Side-chain changes in a nanobody directed at an excisionase family protein

The target is an excisionase family DNA binding protein from Burkholderiaceae.

Target sequence: MTVEEAAKYLFVSRSHIRVLLASGTLLEVLPGNPLGEVEVEVASVQAYRERLDAARRAWLDAQTEDNDPVRSQVLRRPPPDDS

Starting nanobody, numbered sequentially along the chain: QVQLVESGGGLVQAGGSLRLSCAVSGRTSSAYRKGWFRQAPGKEREFVATIYWISGITLYADSVKGRFTISRDTAKNMVFLQMNSLKIEDTALYYCAVRQWDYDGDDGSLRANFYWGQGTQVTVSS

Modelled complex:
């Protein structure tokens, strides 16, 4: 997928995708396009999203042990989703 | 400008070893991975190995896994390729390469570009 597509898929900026590529957290399809275009390896994007989802679930669980009913329209503060 | 100078190529017998070096200079602040490619006569340039500069994560082509090791010296801005158990089919011109984000001057967006050295010849004889 493109940098733009990865940014949309992860709900982050293109600049953040470039940071993740630079760190090796997201992988470029090797060897890389010699024409300068970046193709992000889909499996690495999906793996990163699953790590973010697991971290978000763990963060939400740590916020409360919810034994009290809370109406569905009462929103909790979401975790950061850019790392 | 990014400049790359390879060294360490030569003639070696099959089963032997060589160590390639690449000195990277110039504007490299947005270089995010560096590595090696090779091109045998009559073939397309192929990927050999890469190292992600900050994390140190390494990736290899299947044909060289277990025989070649990429490494770096961040203080000297150098990339190395240790080539062991060399085979005749490893004969090629070996290029150092840098993958770097550059601004597109017209729209201000970033582009990834490859920068290449001149290559160093590795010849493996039987």

All structures and changes in binding described here are computed predictions rather than measurements.

The first mutant carries alanine in place of the nanobody's Tyr52, which rests against target Gly24 and Leu27, and tyrosine in place of Trp101, which lies on target Arg18, Leu21 and Val38. The modelled interaction gets much weaker, and no reliable complex emerges. Both mutations remove nonpolar surface, so either could be responsible.

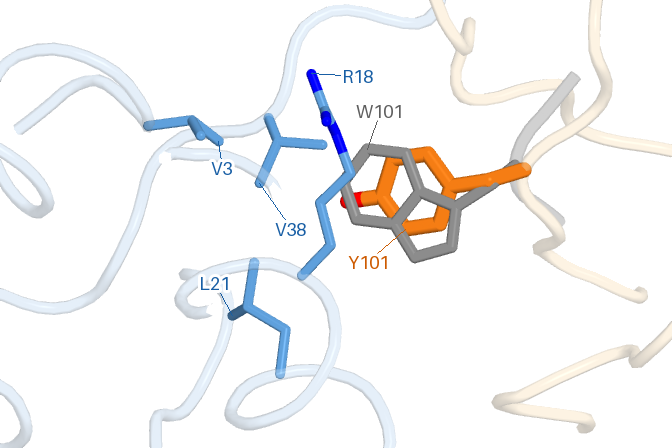
Tyrosine in place of Trp101 near target Arg18, Leu21 and Val38, with the old side chain gray, the new orange and the target blue. Throughout, dashed lines are the polar contacts of just the one model drawn; only those that persist from model to model count as bonds in the text.

The second mutant has lysine in place of Tyr32, threonine in place of Ser55 and lysine in place of Arg111. On the target, Tyr32 contacts Ala22 and hydrogen-bonds to Glu28, Ser55 bonds to the Ser23 backbone, and Arg111 grazes Gly36. Together they are predicted to weaken binding greatly. The binding mode becomes uncertain, and their effects cannot be separated.

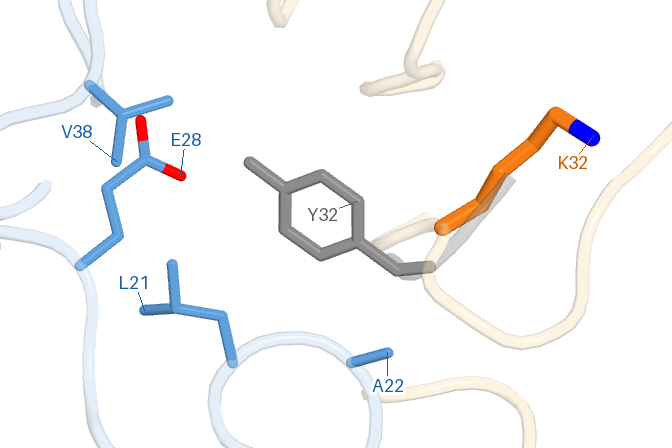
Lysine in place of Tyr32, near target Ala22 and Glu28.

Next come tryptophan in place of Arg33, tyrosine in place of Trp101 and leucine in place of Phe114. Arg33 forms a salt bridge with target Glu28 and a hydrogen bond to the Pro31 backbone, while Phe114 covers target Gly32 to Pro34. This is a poorer predicted binder, without a dependable placement. Losing the charge pair is one plausible cause.

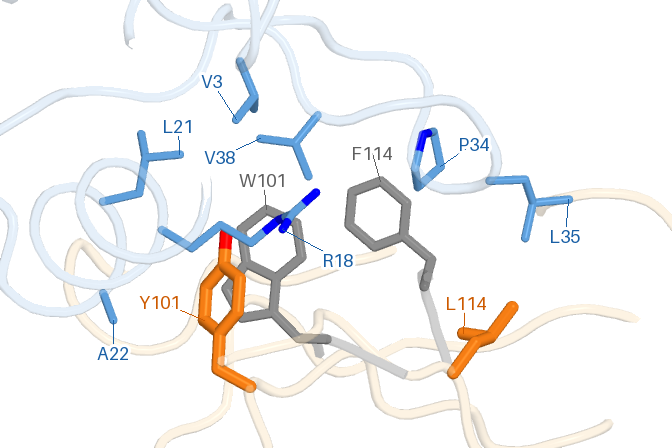
Tyrosine in place of Trp101 and leucine in place of Phe114, with target Arg18, Leu21 and Pro34.

Tryptophan in place of Arg99 alters the other salt bridge to target Glu28, made by a residue that also bonds to the backbone of target Asn33 and Glu37. Predicted binding is severely impaired, and the complex is poorly defined. A bulky neutral ring probably cannot replace a charged group serving several acceptors.

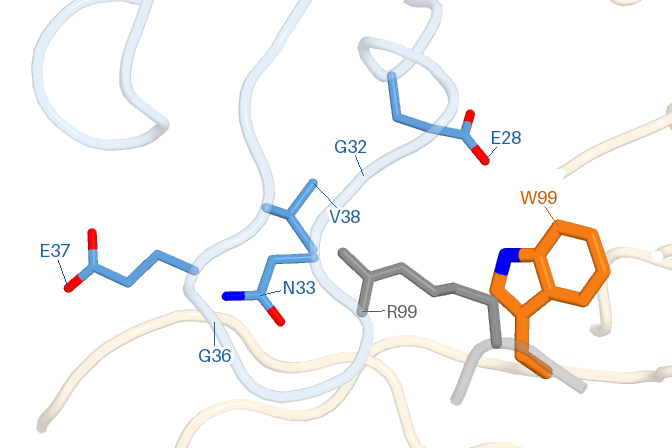
Tryptophan in place of Arg99, among target Glu28, Asn33 and Glu37.

The fifth mutant, in CDR3, has methionine in place of Gly108, which has no lasting target contact, and phenylalanine in place of Leu110, which touches target Arg18. The modelled interaction gets stronger, and this mutant becomes the running best. Met108 reaches target Arg14, while Phe110 meets Val3, Arg14 and Arg18 and forms a backbone hydrogen bond with Val38. Together, the larger side chains probably bury more surface, including the hydrocarbon stems of the arginines.

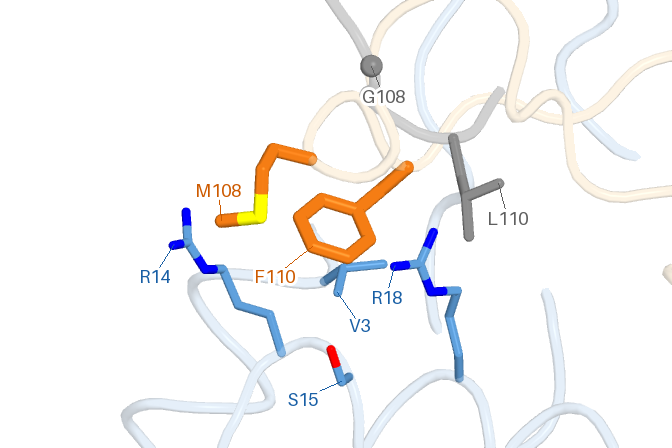
Phenylalanine in place of Leu110 and methionine in place of Gly108, with target Val3, Arg14 and Arg18.

On this background, phenylalanine in place of Trp101, still lying on target Arg18, Leu21 and Val38, is combined with tyrosine in place of Asn113, which brushes target Pro34. The pair makes a far poorer predicted binder. No convincing complex remains to show why.

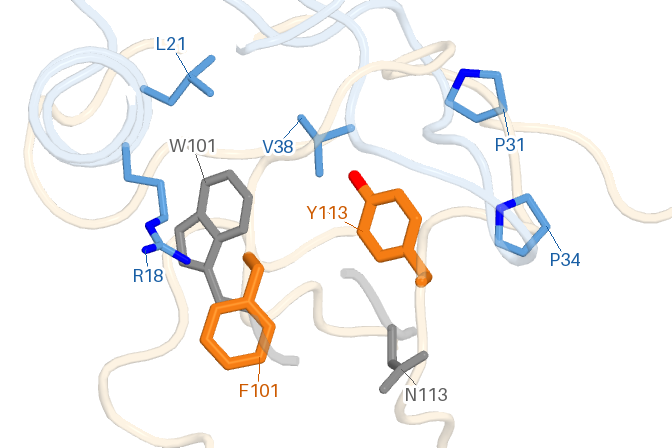
Phenylalanine in place of Trp101 and tyrosine in place of Asn113, with target Arg18, Leu21 and Pro34.

Leucine in place of Tyr32 tests the ring that lies against target Ala22 and Glu28 and hydrogen-bonds to the latter. It is predicted to weaken binding sharply, leaving the nanobody's position unresolved. Leucine offers neither a flat ring nor a hydroxyl, and either may matter.

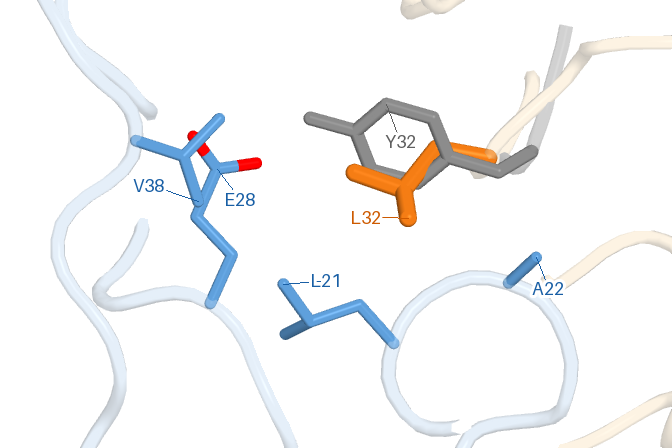
Leucine in place of Tyr32, beside target Ala22 and Glu28.

The eighth mutant has only phenylalanine in place of Trp101, the residue covering target Arg18, Leu21 and Val38. Predicted binding is essentially unchanged, and the running best stands. Phe101 keeps Arg18 and Leu21 and trades Val38 for Ala22, so the smaller ring appears sufficient. This mutation alone therefore does not explain the sixth mutant.

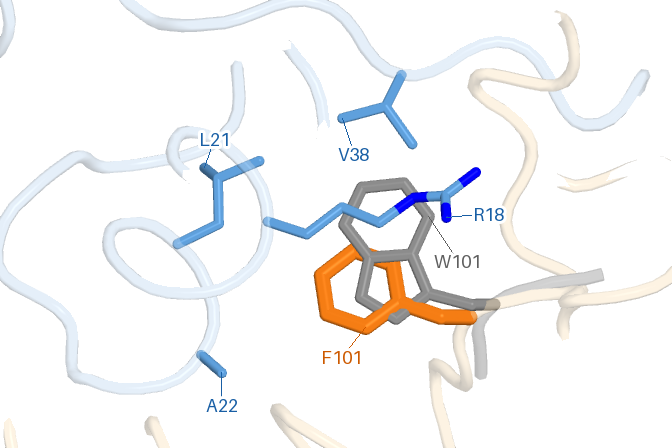
Phenylalanine in place of Trp101, with target Arg18, Leu21, Ala22 and Val38.

Serine in place of Arg99 is then joined by proline in place of Tyr103 and serine in place of Asp107. Arg99 pairs with target Glu28 and contacts Gly32 and Asn33; Tyr103 leans on target Arg18, which Asp107 only skims. The modelled interaction gets far weaker, with no trustworthy arrangement. The missing arginine is again a suspect, although proline could also distort CDR3.

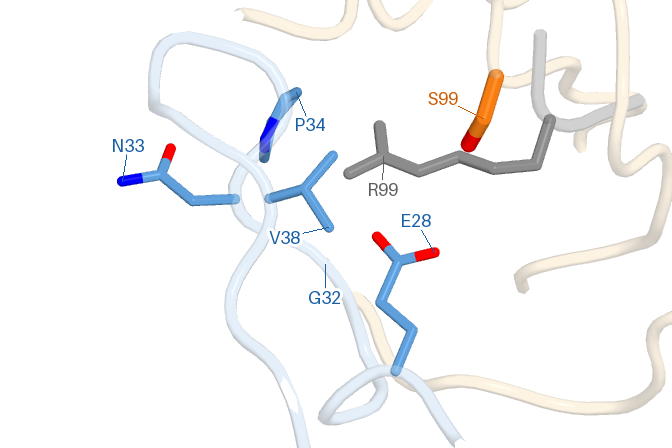
Serine in place of Arg99, near target Glu28, Gly32 and Asn33.

Proline in place of Ser109 changes a residue in marginal contact with target Glu37. Predicted binding stays about level, and the mutation is not kept. The contact remains faint, and Arg111 loses a hydrogen bond to the backbone of target Leu35. The loop seems to tolerate proline without profiting from it.

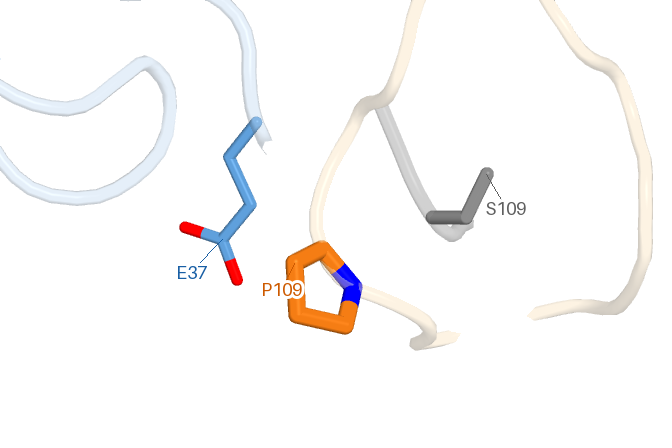
Proline in place of Ser109, beside target Glu37.

The next mutant has phenylalanine in place of Tyr32 and leucine in place of Arg33, neighbours that both bond to target Glu28. These mutations are predicted to impair binding badly, and the complex is no longer well defined. Removing two polar partners probably leaves the carboxylate unsatisfied, though the hydroxyl's own share is unknown.

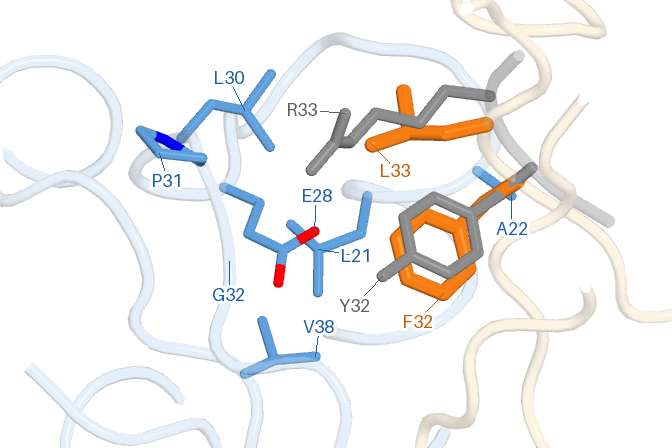
Phenylalanine in place of Tyr32 and leucine in place of Arg33, around target Glu28 and Pro31.

Lysine in place of Arg33 retains the positive charge that faces target Glu28, at a position that also bonds to the Pro31 backbone. The result is a much poorer predicted binder with no settled orientation. Charge alone appears insufficient: arginine's longer reach and forked guanidinium may be needed to engage both partners.

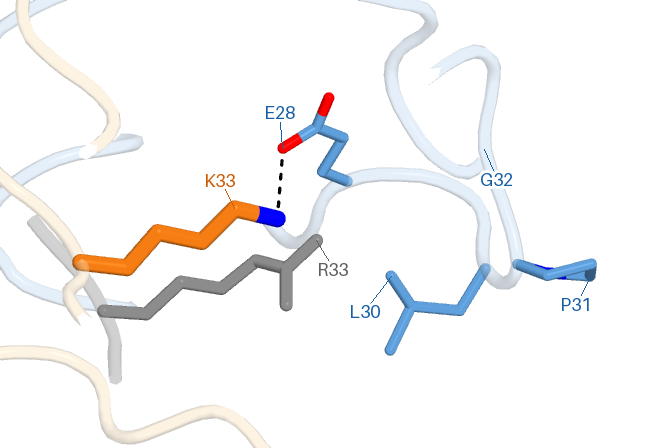
Lysine in place of Arg33, with target Glu28 and Pro31.

The thirteenth mutant carries tryptophan in place of Tyr52, tyrosine in place of Ile54 and tyrosine in place of Phe114. On the target, Tyr52 now bonds to the Glu28 backbone besides touching Gly24 and Leu27, Ile54 grazes Ala22, and Phe114 covers Pro31 and Gly32. The modelled interaction gets much weaker. Trp52 spreads over Ala22 to Gly24 and Leu27 and bonds to the Leu21 backbone instead of Glu28; Tyr54 finds no stable partner, and Tyr114 adds a bond to the Pro31 backbone. Meanwhile, Tyr32 loses its packing against Glu28, and Arg33 and Phe47 lose contacts with Pro31. The new contacts seem to come at the expense of the central ones.

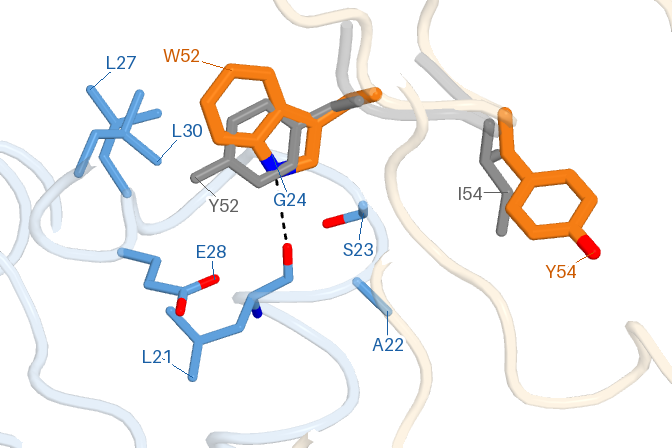
Tryptophan in place of Tyr52 and tyrosine in place of Ile54, with target Leu21, Gly24, Leu27 and Glu28.

Leucine in place of Tyr52 probes the same contacts with target Gly24, Leu27 and Glu28 in isolation. It is predicted to weaken binding drastically, and no credible complex forms. Like alanine and tryptophan, leucine lacks tyrosine's particular combination of ring size and terminal hydroxyl, which this site probably requires.

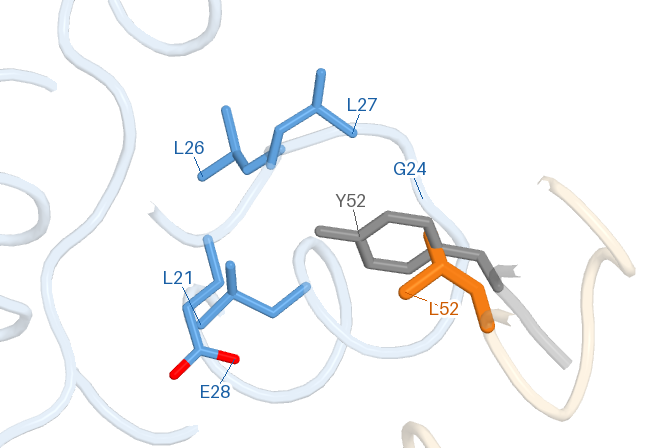
Leucine in place of Tyr52, near target Gly24, Leu27 and Glu28.

Asparagine in place of Ser55, which bonds to the backbone of target Ser23, is next combined with phenylalanine in place of Trp101 and proline in place of Ser109, near target Arg18 and Glu37 respectively. This is a better predicted binder, and it becomes the running best. Asn55 bonds to the backbone of both Ser23 and Gly24, Phe101 touches Arg18 and Ala22, and Pro109 settles against Glu37. Ile54 gains contact with target Ser23, while Ile57 leaves Gly24 and Phe110 leaves Arg14. Since the other two mutations were neutral individually, the asparagine amide is a plausible contributor, but it is never tested alone.

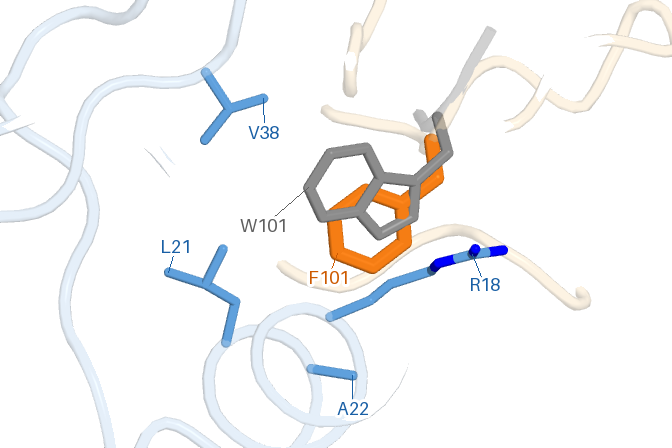
Phenylalanine in place of Trp101, with target Arg18, Leu21 and Ala22.

Tyrosine in place of Asn113, which only brushes target Pro34, is now tried by itself. It is predicted to improve binding and is retained. The ring lies on target Leu35 and Gly36, probably steadying CDR3 against this loop. Hydrogen bonds form from Arg99 to the Glu37 backbone and from Ala112 to Gly36, and Ile57 reaches Leu27, while Phe110 loses its bond to Val38 and Phe114 leaves Pro34. The sixth mutant differs only in lacking Asn55 and Pro109, so the benefit appears to depend on context, in a way the contacts do not explain.

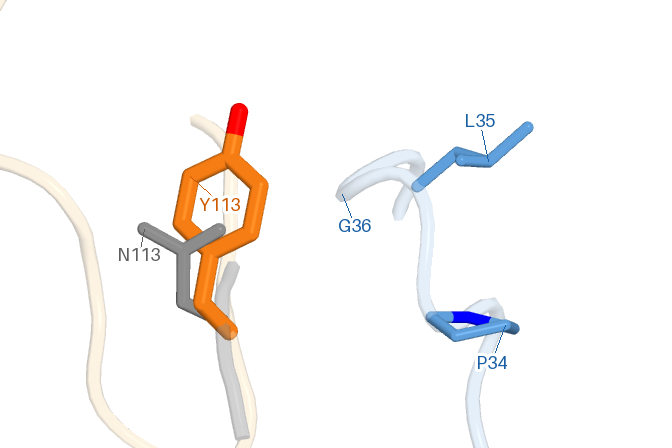
Tyrosine in place of Asn113, with target Pro34, Leu35 and Gly36.

This mutant is the best overall and a far better predicted binder than the starting nanobody, with a confidently modelled interface. It carries Asn55, Phe101, Met108, Pro109, Phe110 and Tyr113.

Final sequence: QVQLVESGGGLVQAGGSLRLSCAVSGRTSSAYRKGWFRQAPGKEREFVATIYWINGITLYADSVKGRFTISRDTAKNMVFLQMNSLKIEDTALYYCAVRQFDYDGDDMPFRAYFYWGQGTQVTVSS

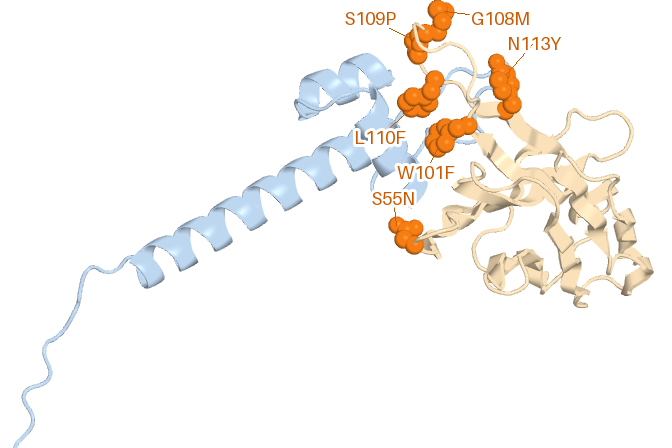
The final complex, with the target pale blue, the nanobody pale orange and the changed side chains as orange spheres.

The predictions favor a binder that surrounds target Glu28 with Arg33, Arg99 and Tyr32 at its side chain and Tyr52 at its backbone. Around this core they favor aromatic rings: at binder positions 101 and 110 against the target helix bearing Arg18, and at 113 and 114 along the loop from Pro31 to Gly36. Asparagine at 55 appears to suit the exposed backbone of target Ser23 and Gly24. They disfavor replacing any of the four core residues, even with lysine for arginine, and suggest judging peripheral mutations in combination, since a change that accompanies weaker modelled binding in one background can strengthen it in another.